# Fitting an antibody to a charged helical surface

A surface that mixes acidic side chains, lysines and nonpolar patches poses a chemical problem: a binder must cover the greasy parts while compensating any charge it takes away from water. Here that surface belongs to the UPF0435 protein BLi00816/BL03111 of Bacillus licheniformis, and the binder is an antibody Fv.

Target sequence: MSDQKTAELNKMIEEISQKLNMLNIGVIKAEDFSNEKLEDLEYLHQMVMKKKSFSPSEMQAIAEELAALRK

Starting Fv: VH: EVQLVESGAEVKKPGSSVKVSCKASGDAFFVLRLSWVRQAPGQGLEWMGGIRTLRGKTNYAQKFQGRVTITADESTSTAYMELSSLRSEDTAVYYCARLGQDLLENGDWIAALGVWGQGTTVTVSS VL: QSALTQPASVSGSLGQSVTISCTGSSSDGGGSLRVSWYQQHPGKAPNLMIYDTNRASGVSNRFSGSKSGNTASLTISGLQAEDEADYYCSSVDSDDNVVFGGGTKLTVL

Backbone model:
């Protein structure tokens, strides 16, 4: 994984964290993801950025999916 | 909290197909992980396959590969399991269940089926 | 795909403790077994009781999970009549493939 791609993925993770106001997501990094899961991470990011607001159950489910995408 | 409501009981003839629905009430359907588990009368639980609704990725138990198709419809928050070429041995209760995750302190995670539908009885008889 | 082995039945008297084992079949993995435990009463869907060694929300502290090597155990203390049910262990891999044990019928005497 290139340095540029790593920076892009870390930015996506940070944007998800900020939009969901999740304090512990900052320990998740692009290196935690296998190449097979990168497209899923990118799609999750896209879907999260489209929505304007989230219920507590949506926030929990998104956090669970992000964690499940790690190696 | 997600709740799962399944379609009603079905009686089918050998050689036909059945399609069981599983409606997820609540929100977050776009990021659910759903599994289908069946149980023949007097028998144990048997996993059939599952779907990650995020991009519709499926996985199937080897025993059912080629006979089972699992799909999801975001617009209705409903997942479907279709089993083809039915035989009498397919008589069972069919459950959908949500695979939930929990992050452990050491950074590992564990998945478990935390929410279950009520089950759909499918009877295959001539 | 790893198989999970459970005893077919166990029994215990009211107020006593019982332990149900779940043993993985694969020695190639070498690591600790991680399973979840489900309770199923007749005619009902299974209900999650334990994931790894943690109790699911709302589950009585009479239920506890433990593990050592390739064996996980569910212990039920202070047995009550309503504990009479079938119990399943299950494992899930990173691709969401699920395996269930064969189930254990608990009889409360």
């Amino acid at each position: 994984m290139s340095d540029q791609k790593t920076a892009e993925l870390n930015k996506m993770i940070e944007e998800i964290s900020q939009k969901l106001n999740m304090l512990n997501i900052g320990v998740i990094k692009a290196e935690d993801f296998s190449n097979e899961k990168l497209e899923d991470l990118e799609y999750l990011h896209q879907m999260v950025m489209k929505k304007k607001s989230f219920s507590p159950s949506e926030m929990q489910a998104i956090a669970e999916e992000l964690a499940a995408l790690r190696k | 909290e997600v709740q799962l409501v399944e379609s009603g009981a079905e009686v089918k003839k050998p050689g036909s197909s059945v399609k069981v629905s599983c409606k997820a009430s609540g929100d977050a359907f776009f990021v659910l992980r759903l599994s289908w588990v069946r149980q023949a009368p007097g028998q144990g639980l048997e996993w059939m396959g599952g779907i990650r609704t995020l991009r519709g990725k499926t996985n199937y138990a080897q025993k059912f590969q080629g006979r089972v198709t699992i799909t999801a419809d975001e617009s209705t928050s409903t997942a479907y399991m279709e089993l083809s070429s039915l035989r009498s041995e397919d008589t069972a209760v069919y459950y959908c269940a949500r695979l939930g995750q929990d992050l452990l302190e050491n950074g590992d995670w564990i998945a478990a089926l935390g929410v279950w539908g009520q089950g759909t009885t499918v009877t295959v008889s001539s | 795909q790893s198989a999970l082995t459970q005893p077919a039945s166990v029994s215990g008297s009211l107020g006593q403790s019982v332990t149900i084992s779940c043993t993985g079949s694969s020695s190639d993995g070498g690591g600790s077994l991680r399973v979840s435990w489900y309770q199923q009463h007749p005619g009902k869907a299974p209900n999650l009781m334990i994931y790894d060694t943690n109790r699911a929300s709302g589950v009585s502290n009479r239920f506890s999970g433990s593990k050592s090597g390739n064996t996980a155990s569910l212990t039920i203390s202070g047995l009550q009549a309503e504990d009479e049910a079938d119990y399943y262990c299950s494992s899930v891999d990173s691709d969401d493939n699920v395996v269930f044990g064969g189930g254990t019928k608990l009889t409360v005497l």

All structures and binding outcomes here are computational estimates, and none has been measured. Numbering is sequential along each chain, with no antibody scheme applied. Each design is built on and compared with the baseline, the best design so far.

## CDR-H2 and CDR-H3 at the acidic helices

Design 1. Heavy-chain L54 rests against target Y43, L44 and E65. Is L54W predicted to help or hurt binding?

Result: It hurts predicted binding. No reliable pose emerges, but the indole is plausibly too bulky for a space that fits leucine.

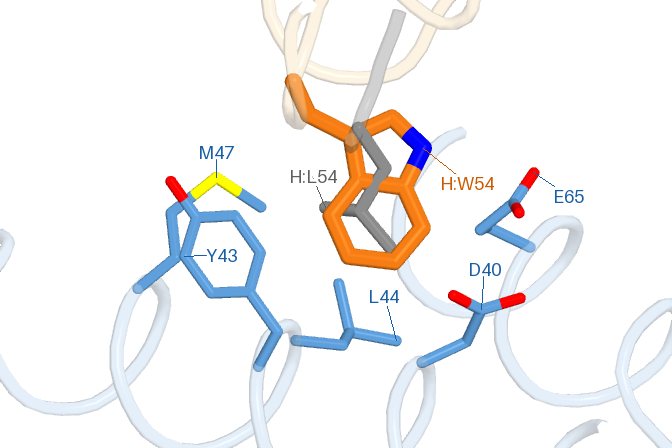
Heavy-chain L54W, with the old side chain gray, the new one orange, and target residues including Y43, L44 and E65 blue. Dashes in these pictures mark polar contacts in a single prediction; some don't hold up in repeat predictions, and the text doesn't count them.

Design 2. Heavy-chain R55 forms salt bridges with target E39 and D40 and lies against Y43, while heavy-chain R98 pairs with target E64. Could R55I+R98H tighten the modelled hold?

Result: No, the predicted hold is far looser. The pose is uncertain. Removing positive charge from two acidic patches is the likely cost, though neither mutation is isolated.

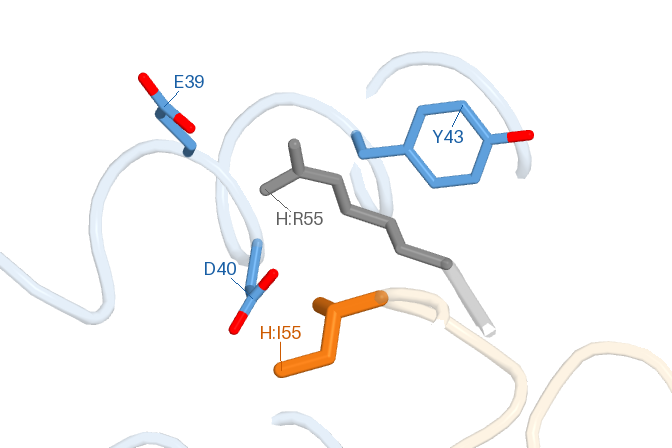
Heavy-chain R55I laid onto the earlier pose, beside target E39, D40 and Y43.

Design 3. Heavy-chain G100 only grazes target E64. Should we expect G100R to leave binding intact or change it?

Result: Predicted binding improves greatly, and this becomes the baseline. The arginine also just grazes E64, so direct contact explains little, although its charge may suit the acidic surroundings. Heavy-chain R52 gains packing and a hydrogen bond to the backbone at target A68, and heavy-chain F30 trades target K51 for E58.

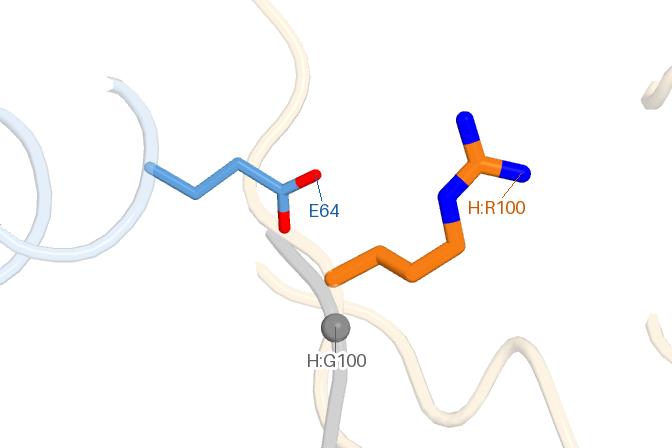
Heavy-chain G100R near target E64.

Design 4. Heavy-chain R55 pairs with target E39 and D40. Relative to the baseline, is R55E modelled as a tighter or looser binder?

Result: Much looser, by prediction, with no dependable pose. A carboxylate facing these acids probably turns attraction into repulsion.

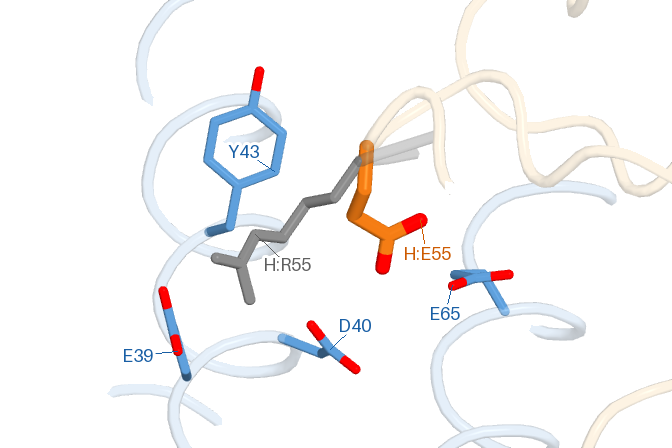
Heavy-chain R55E with target E39, D40, Y43 and E65.

## CDR-H2 and CDR-L3 around target K37

Design 5. Heavy-chain K57 forms a salt bridge with target D40, and the backbone of light-chain S94 hydrogen-bonds to target K37. Does heavy-chain K57A + light-chain S94R help or hurt in the model?

Result: It hurts predicted binding. The alanine makes no lasting contact, while light-chain R94 lies against target K71 and bonds to its backbone. Heavy-chain R100 gains a salt bridge to target E64, but heavy-chain R52 leaves target A68. The lost D40 bridge may matter, though either mutation could be responsible.

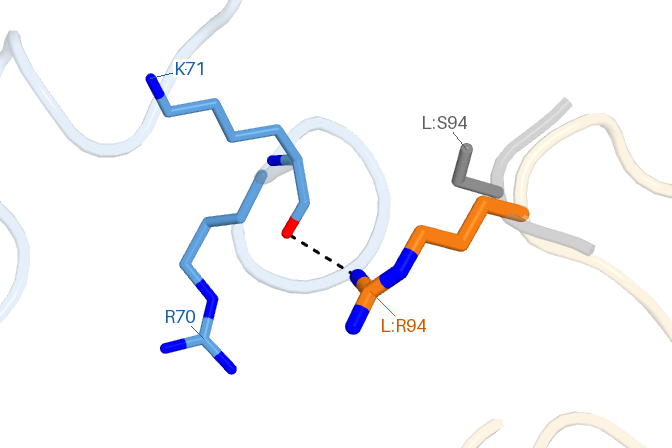
Light-chain S94R beside target R70 and K71.

Design 6. Heavy-chain R52 touches target A68 and bonds to its backbone, but sits near the like charge of target K37. Could R52K give a tighter predicted hold?

Result: No, the computed hold loosens. Lysine finds no stable partner, and light-chain D95 loses its salt bridge to target K37, although heavy-chain R33 gains one to target E65. These shifts leave the cause unclear.

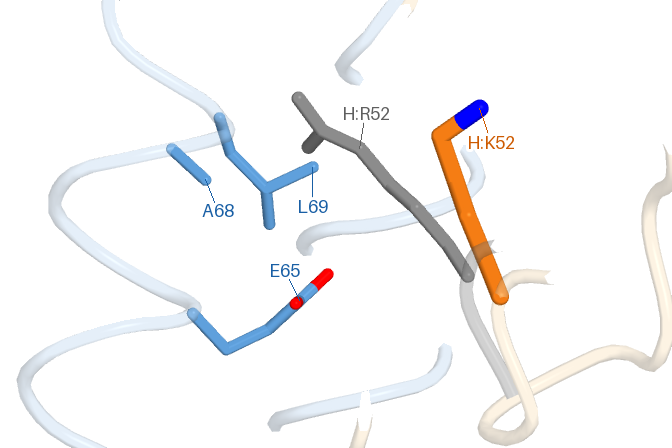
Heavy-chain R52K with target E65, A68 and L69.

## CDR-H1 and the surrounding loops

Design 7. Heavy-chain F30 contacts target E58 and I62. Heavy-chain Q101 touches target E64 and A68, its backbone bonding to E64. Should we expect F30Y+Q101M to alter binding?

Result: Yes, predicted binding improves, and both mutations join the baseline. The tyrosine lies against target M47, K51 and E58 and hydrogen-bonds to E58. The methionine keeps glutamine's contacts and adds target A67. The new hydroxyl, the wider nonpolar contact or both may contribute.

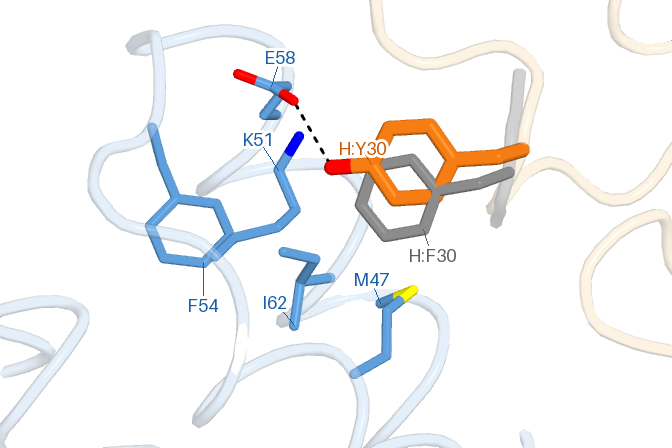
Heavy-chain F30Y among target M47, K51, F54, E58 and I62.

Design 8. Heavy-chain A28 rests on target E58, and light-chain S94 bonds to target K37. Is heavy-chain A28G + light-chain S94K predicted to bind more tightly or more loosely?

Result: Far more loosely, in the model. Glycine hardly reaches E58, and lysine only brushes target K37 and K71. Heavy-chain V31 loses target E65, and heavy-chain M101 loses its bond to target E64. Glycine may slacken CDR-H1, or the new lysine may be repelled by the target's own.

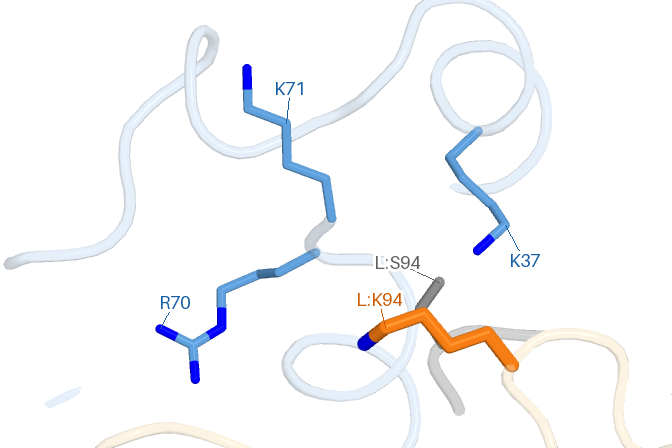
Light-chain S94K near target K37, R70 and K71.

Design 9. Heavy-chain D27 hydrogen-bonds to target S55 and S57, close to the like-charged E58. Heavy-chain Y30 spans target M47, K51 and E58. Would D27N+Y30R help or hurt computed binding?

Result: The prediction is that it hurts. Asparagine keeps the serine bonds, whereas arginine retains only M47. Losing the ring and its bond to E58 seems the likelier cause, though the pair cannot establish that.

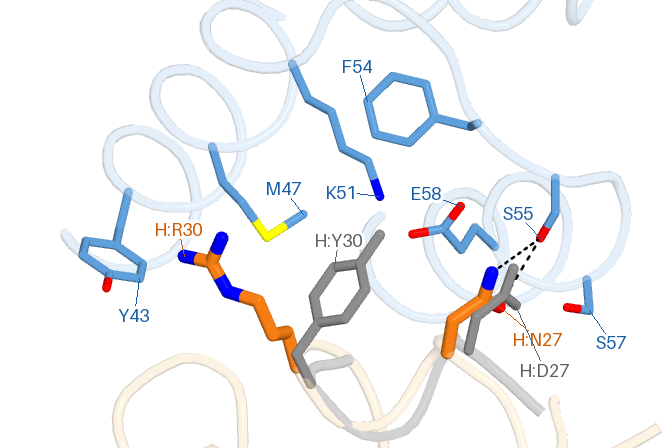
Heavy-chain D27N+Y30R with target residues including M47, S55, S57 and E58.

## The rim and core of the site

Design 10. Heavy-chain G107 skims target V27, and light-chain S94 bonds to target K37. Could heavy-chain G107L + light-chain S94N strengthen the modelled hold?

Result: No, the predicted hold stays similar, and the baseline stands. Leucine settles on V27, while asparagine keeps the K37 bond and adds one to the backbone of target K71. Heavy-chain D108 also pairs with target R70. These contacts may merely repay the cost of displacing water.

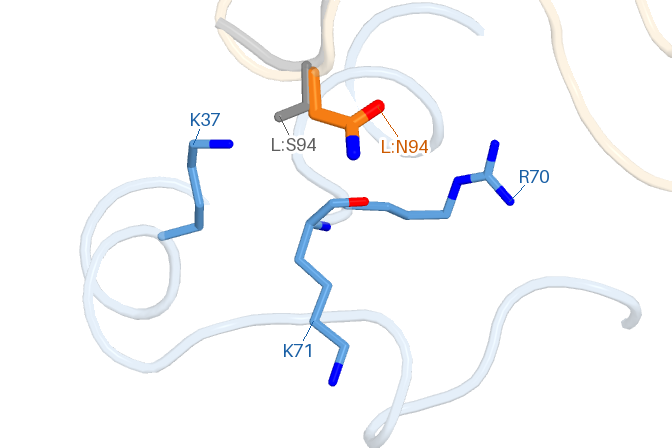
Light-chain S94N beside target K37, R70 and K71.

Design 11. Heavy-chain L54 nestles among target Y43, L44, M47 and E65, and heavy-chain R55 pairs with target D40. Is L54F+R55E a tighter or looser predicted binder than the baseline?

Result: It is computed to be far looser, with no trustworthy pose. The charge reversal was very costly alone and could explain this, leaving phenylalanine's effect unknown.

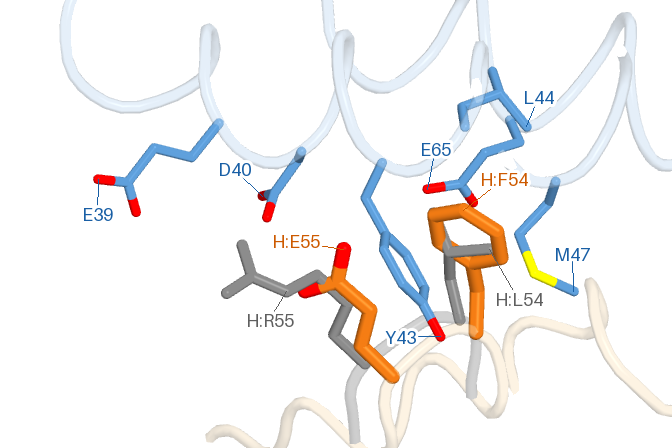
Heavy-chain L54F+R55E with target residues including E39, D40, Y43 and L44.

Design 12. Heavy-chain G107 scarcely meets target V27. Should we expect G107Y to preserve binding or change it?

Result: Predicted binding stays about the same, so glycine remains. Tyrosine leans on V27 as leucine did, suggesting that covering this spot earns little.

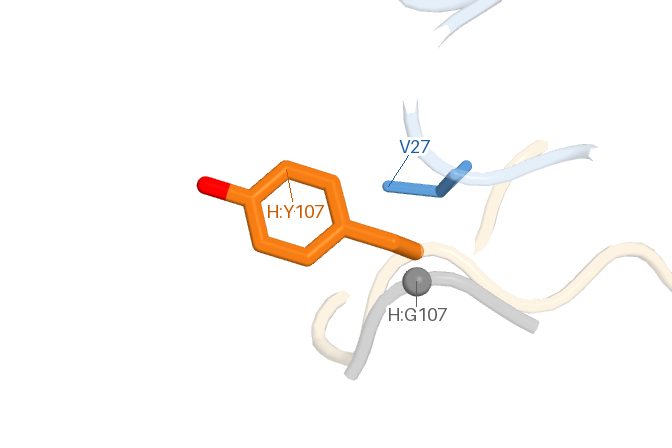
Heavy-chain G107Y beside target V27.

## Polar contacts of CDR-H1 and CDR-H2

Design 13. Heavy-chain D27 bonds to target S55 and S57, and heavy-chain Y30 to target E58. Does D27Y+Y30F help or hurt in the model?

Result: It hurts predicted binding badly. Those hydrogen bonds vanish and the pose shifts, with the new tyrosine on target A61 and phenylalanine against target M47, V48, F54 and I62. The lost polar contacts probably help position the loop, and new contacts elsewhere apparently fail to compensate.

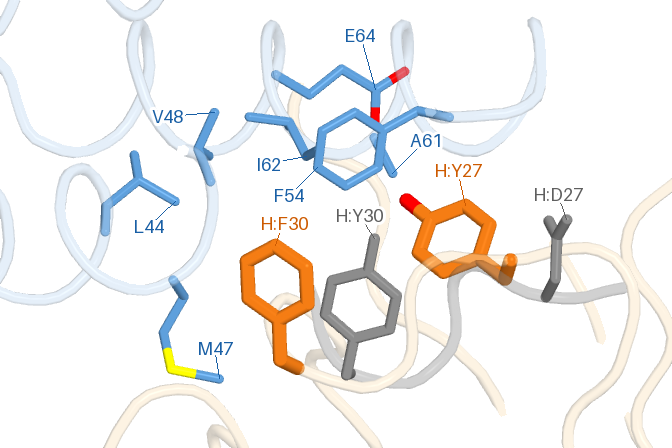
Heavy-chain D27Y+Y30F with target residues including M47, V48, F54, A61 and I62.

Design 14. Heavy-chain R52 still bonds to target A68 near K37. Could R52K tighten the computed hold of the present baseline?

Result: No, the predicted hold is again looser. As before, lysine has no steady partner, light-chain D95 loses target K37, and heavy-chain R33 pairs with target E65.

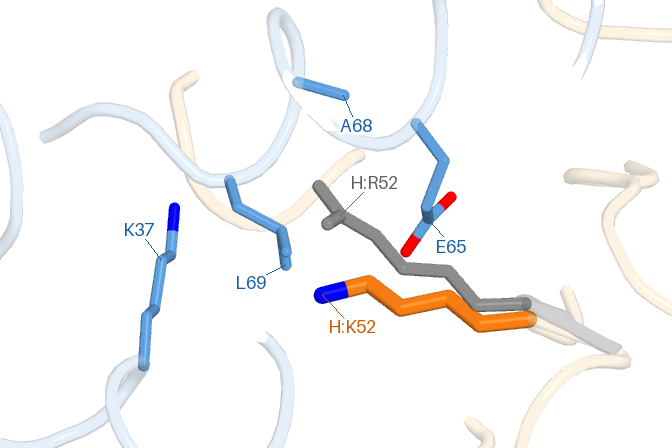
Heavy-chain R52K with target K37, E65, A68 and L69.

Design 15. Heavy-chain R52A cuts that same side chain, which reaches target A68, back to a methyl. Should we expect binding to hold or change?

Result: Predicted binding is essentially intact, and the baseline keeps arginine. Alanine shows the same losses and gain as lysine, and further contacts with target K37 and K51 disappear. The A68 bond therefore looks dispensable. Lysine's penalty may instead come from carrying a charge with no partner.

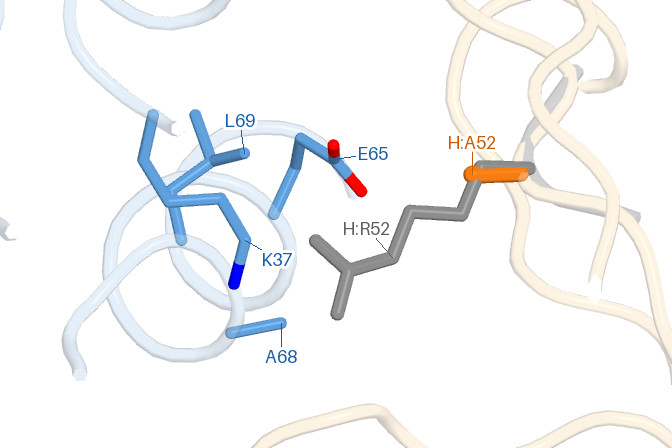
Heavy-chain R52A with target K37, E65, A68 and L69.

## Along CDR-H3

Design 16. Heavy-chain D102 has no persistent contact with the target. Is D102F modelled as a tighter or looser binder?

Result: Tighter, by prediction, and it becomes the baseline. Phenylalanine makes no steady contact either, so contacts do not explain the gain. Removing a negative charge near an acidic surface is one possibility.

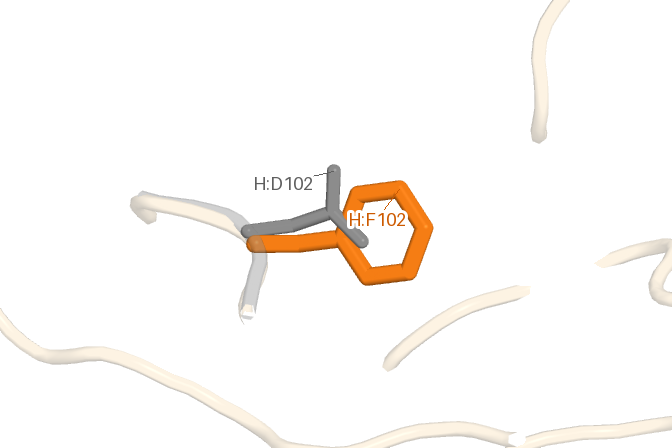
Heavy-chain D102F, with no target residue close enough to draw.

Design 17. Heavy-chain M101 covers target E64, A67 and A68, and its backbone bonds to E64. Does M101S help or hurt computed binding?

Result: Neither, as predicted binding is similar, and methionine stays. Serine keeps the E64 contacts but gives up both alanines, so that packing seems to matter little. This hints that heavy-chain F30Y drove the gain in design 7, without proving it.

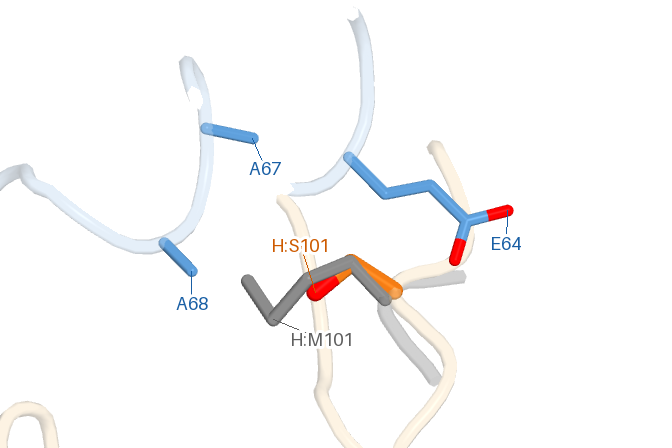
Heavy-chain M101S beside target E64, A67 and A68.

## The whole interface

Design 16 ranks best, carrying heavy-chain F30Y+G100R+Q101M+D102F. It is predicted to bind far better than the start, with a confidently modelled interface.

Final Fv: VH: EVQLVESGAEVKKPGSSVKVSCKASGDAFYVLRLSWVRQAPGQGLEWMGGIRTLRGKTNYAQKFQGRVTITADESTSTAYMELSSLRSEDTAVYYCARLRMFLLENGDWIAALGVWGQGTTVTVSS VL: QSALTQPASVSGSLGQSVTISCTGSSSDGGGSLRVSWYQQHPGKAPNLMIYDTNRASGVSNRFSGSKSGNTASLTISGLQAEDEADYYCSSVDSDDNVVFGGGTKLTVL

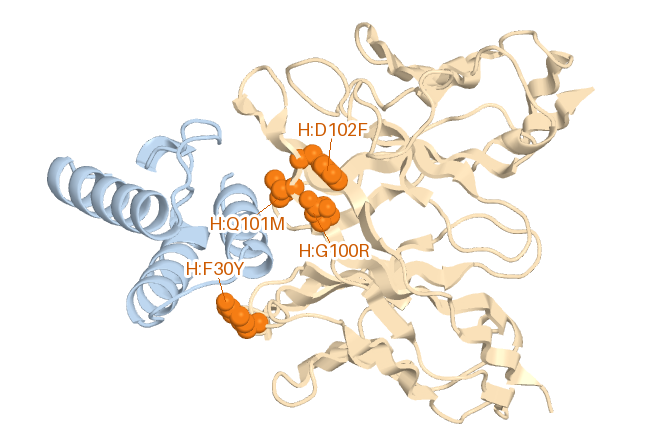
The final complex, with the target pale blue, the binder pale orange and side chains that differ from the start as orange spheres.

The predictions favor positive charge facing the target's acids: heavy-chain R55 and K57 at the E39 and D40 patch, and heavy-chain R98 and R100 at E64. They favor leucine over tryptophan at heavy-chain 54, against target Y43 and L44, and phenylalanine over aspartate at heavy-chain 102. In CDR-H1, the preferred arrangement has heavy-chain D27 bonding to target S55 and S57, heavy-chain A28 resting on target E58, and heavy-chain Y30 covering target M47 while bonding to E58.

Heavy-chain 101 and 107 tolerate varied side chains, and heavy-chain 52 accepts arginine or alanine. The predictions argue against lysine there, against an acid at heavy-chain 55, and against stripping CDR-H1 of its hydrogen bonds. Positive charge at light-chain 94 is also suspect, though it appears only in paired mutations.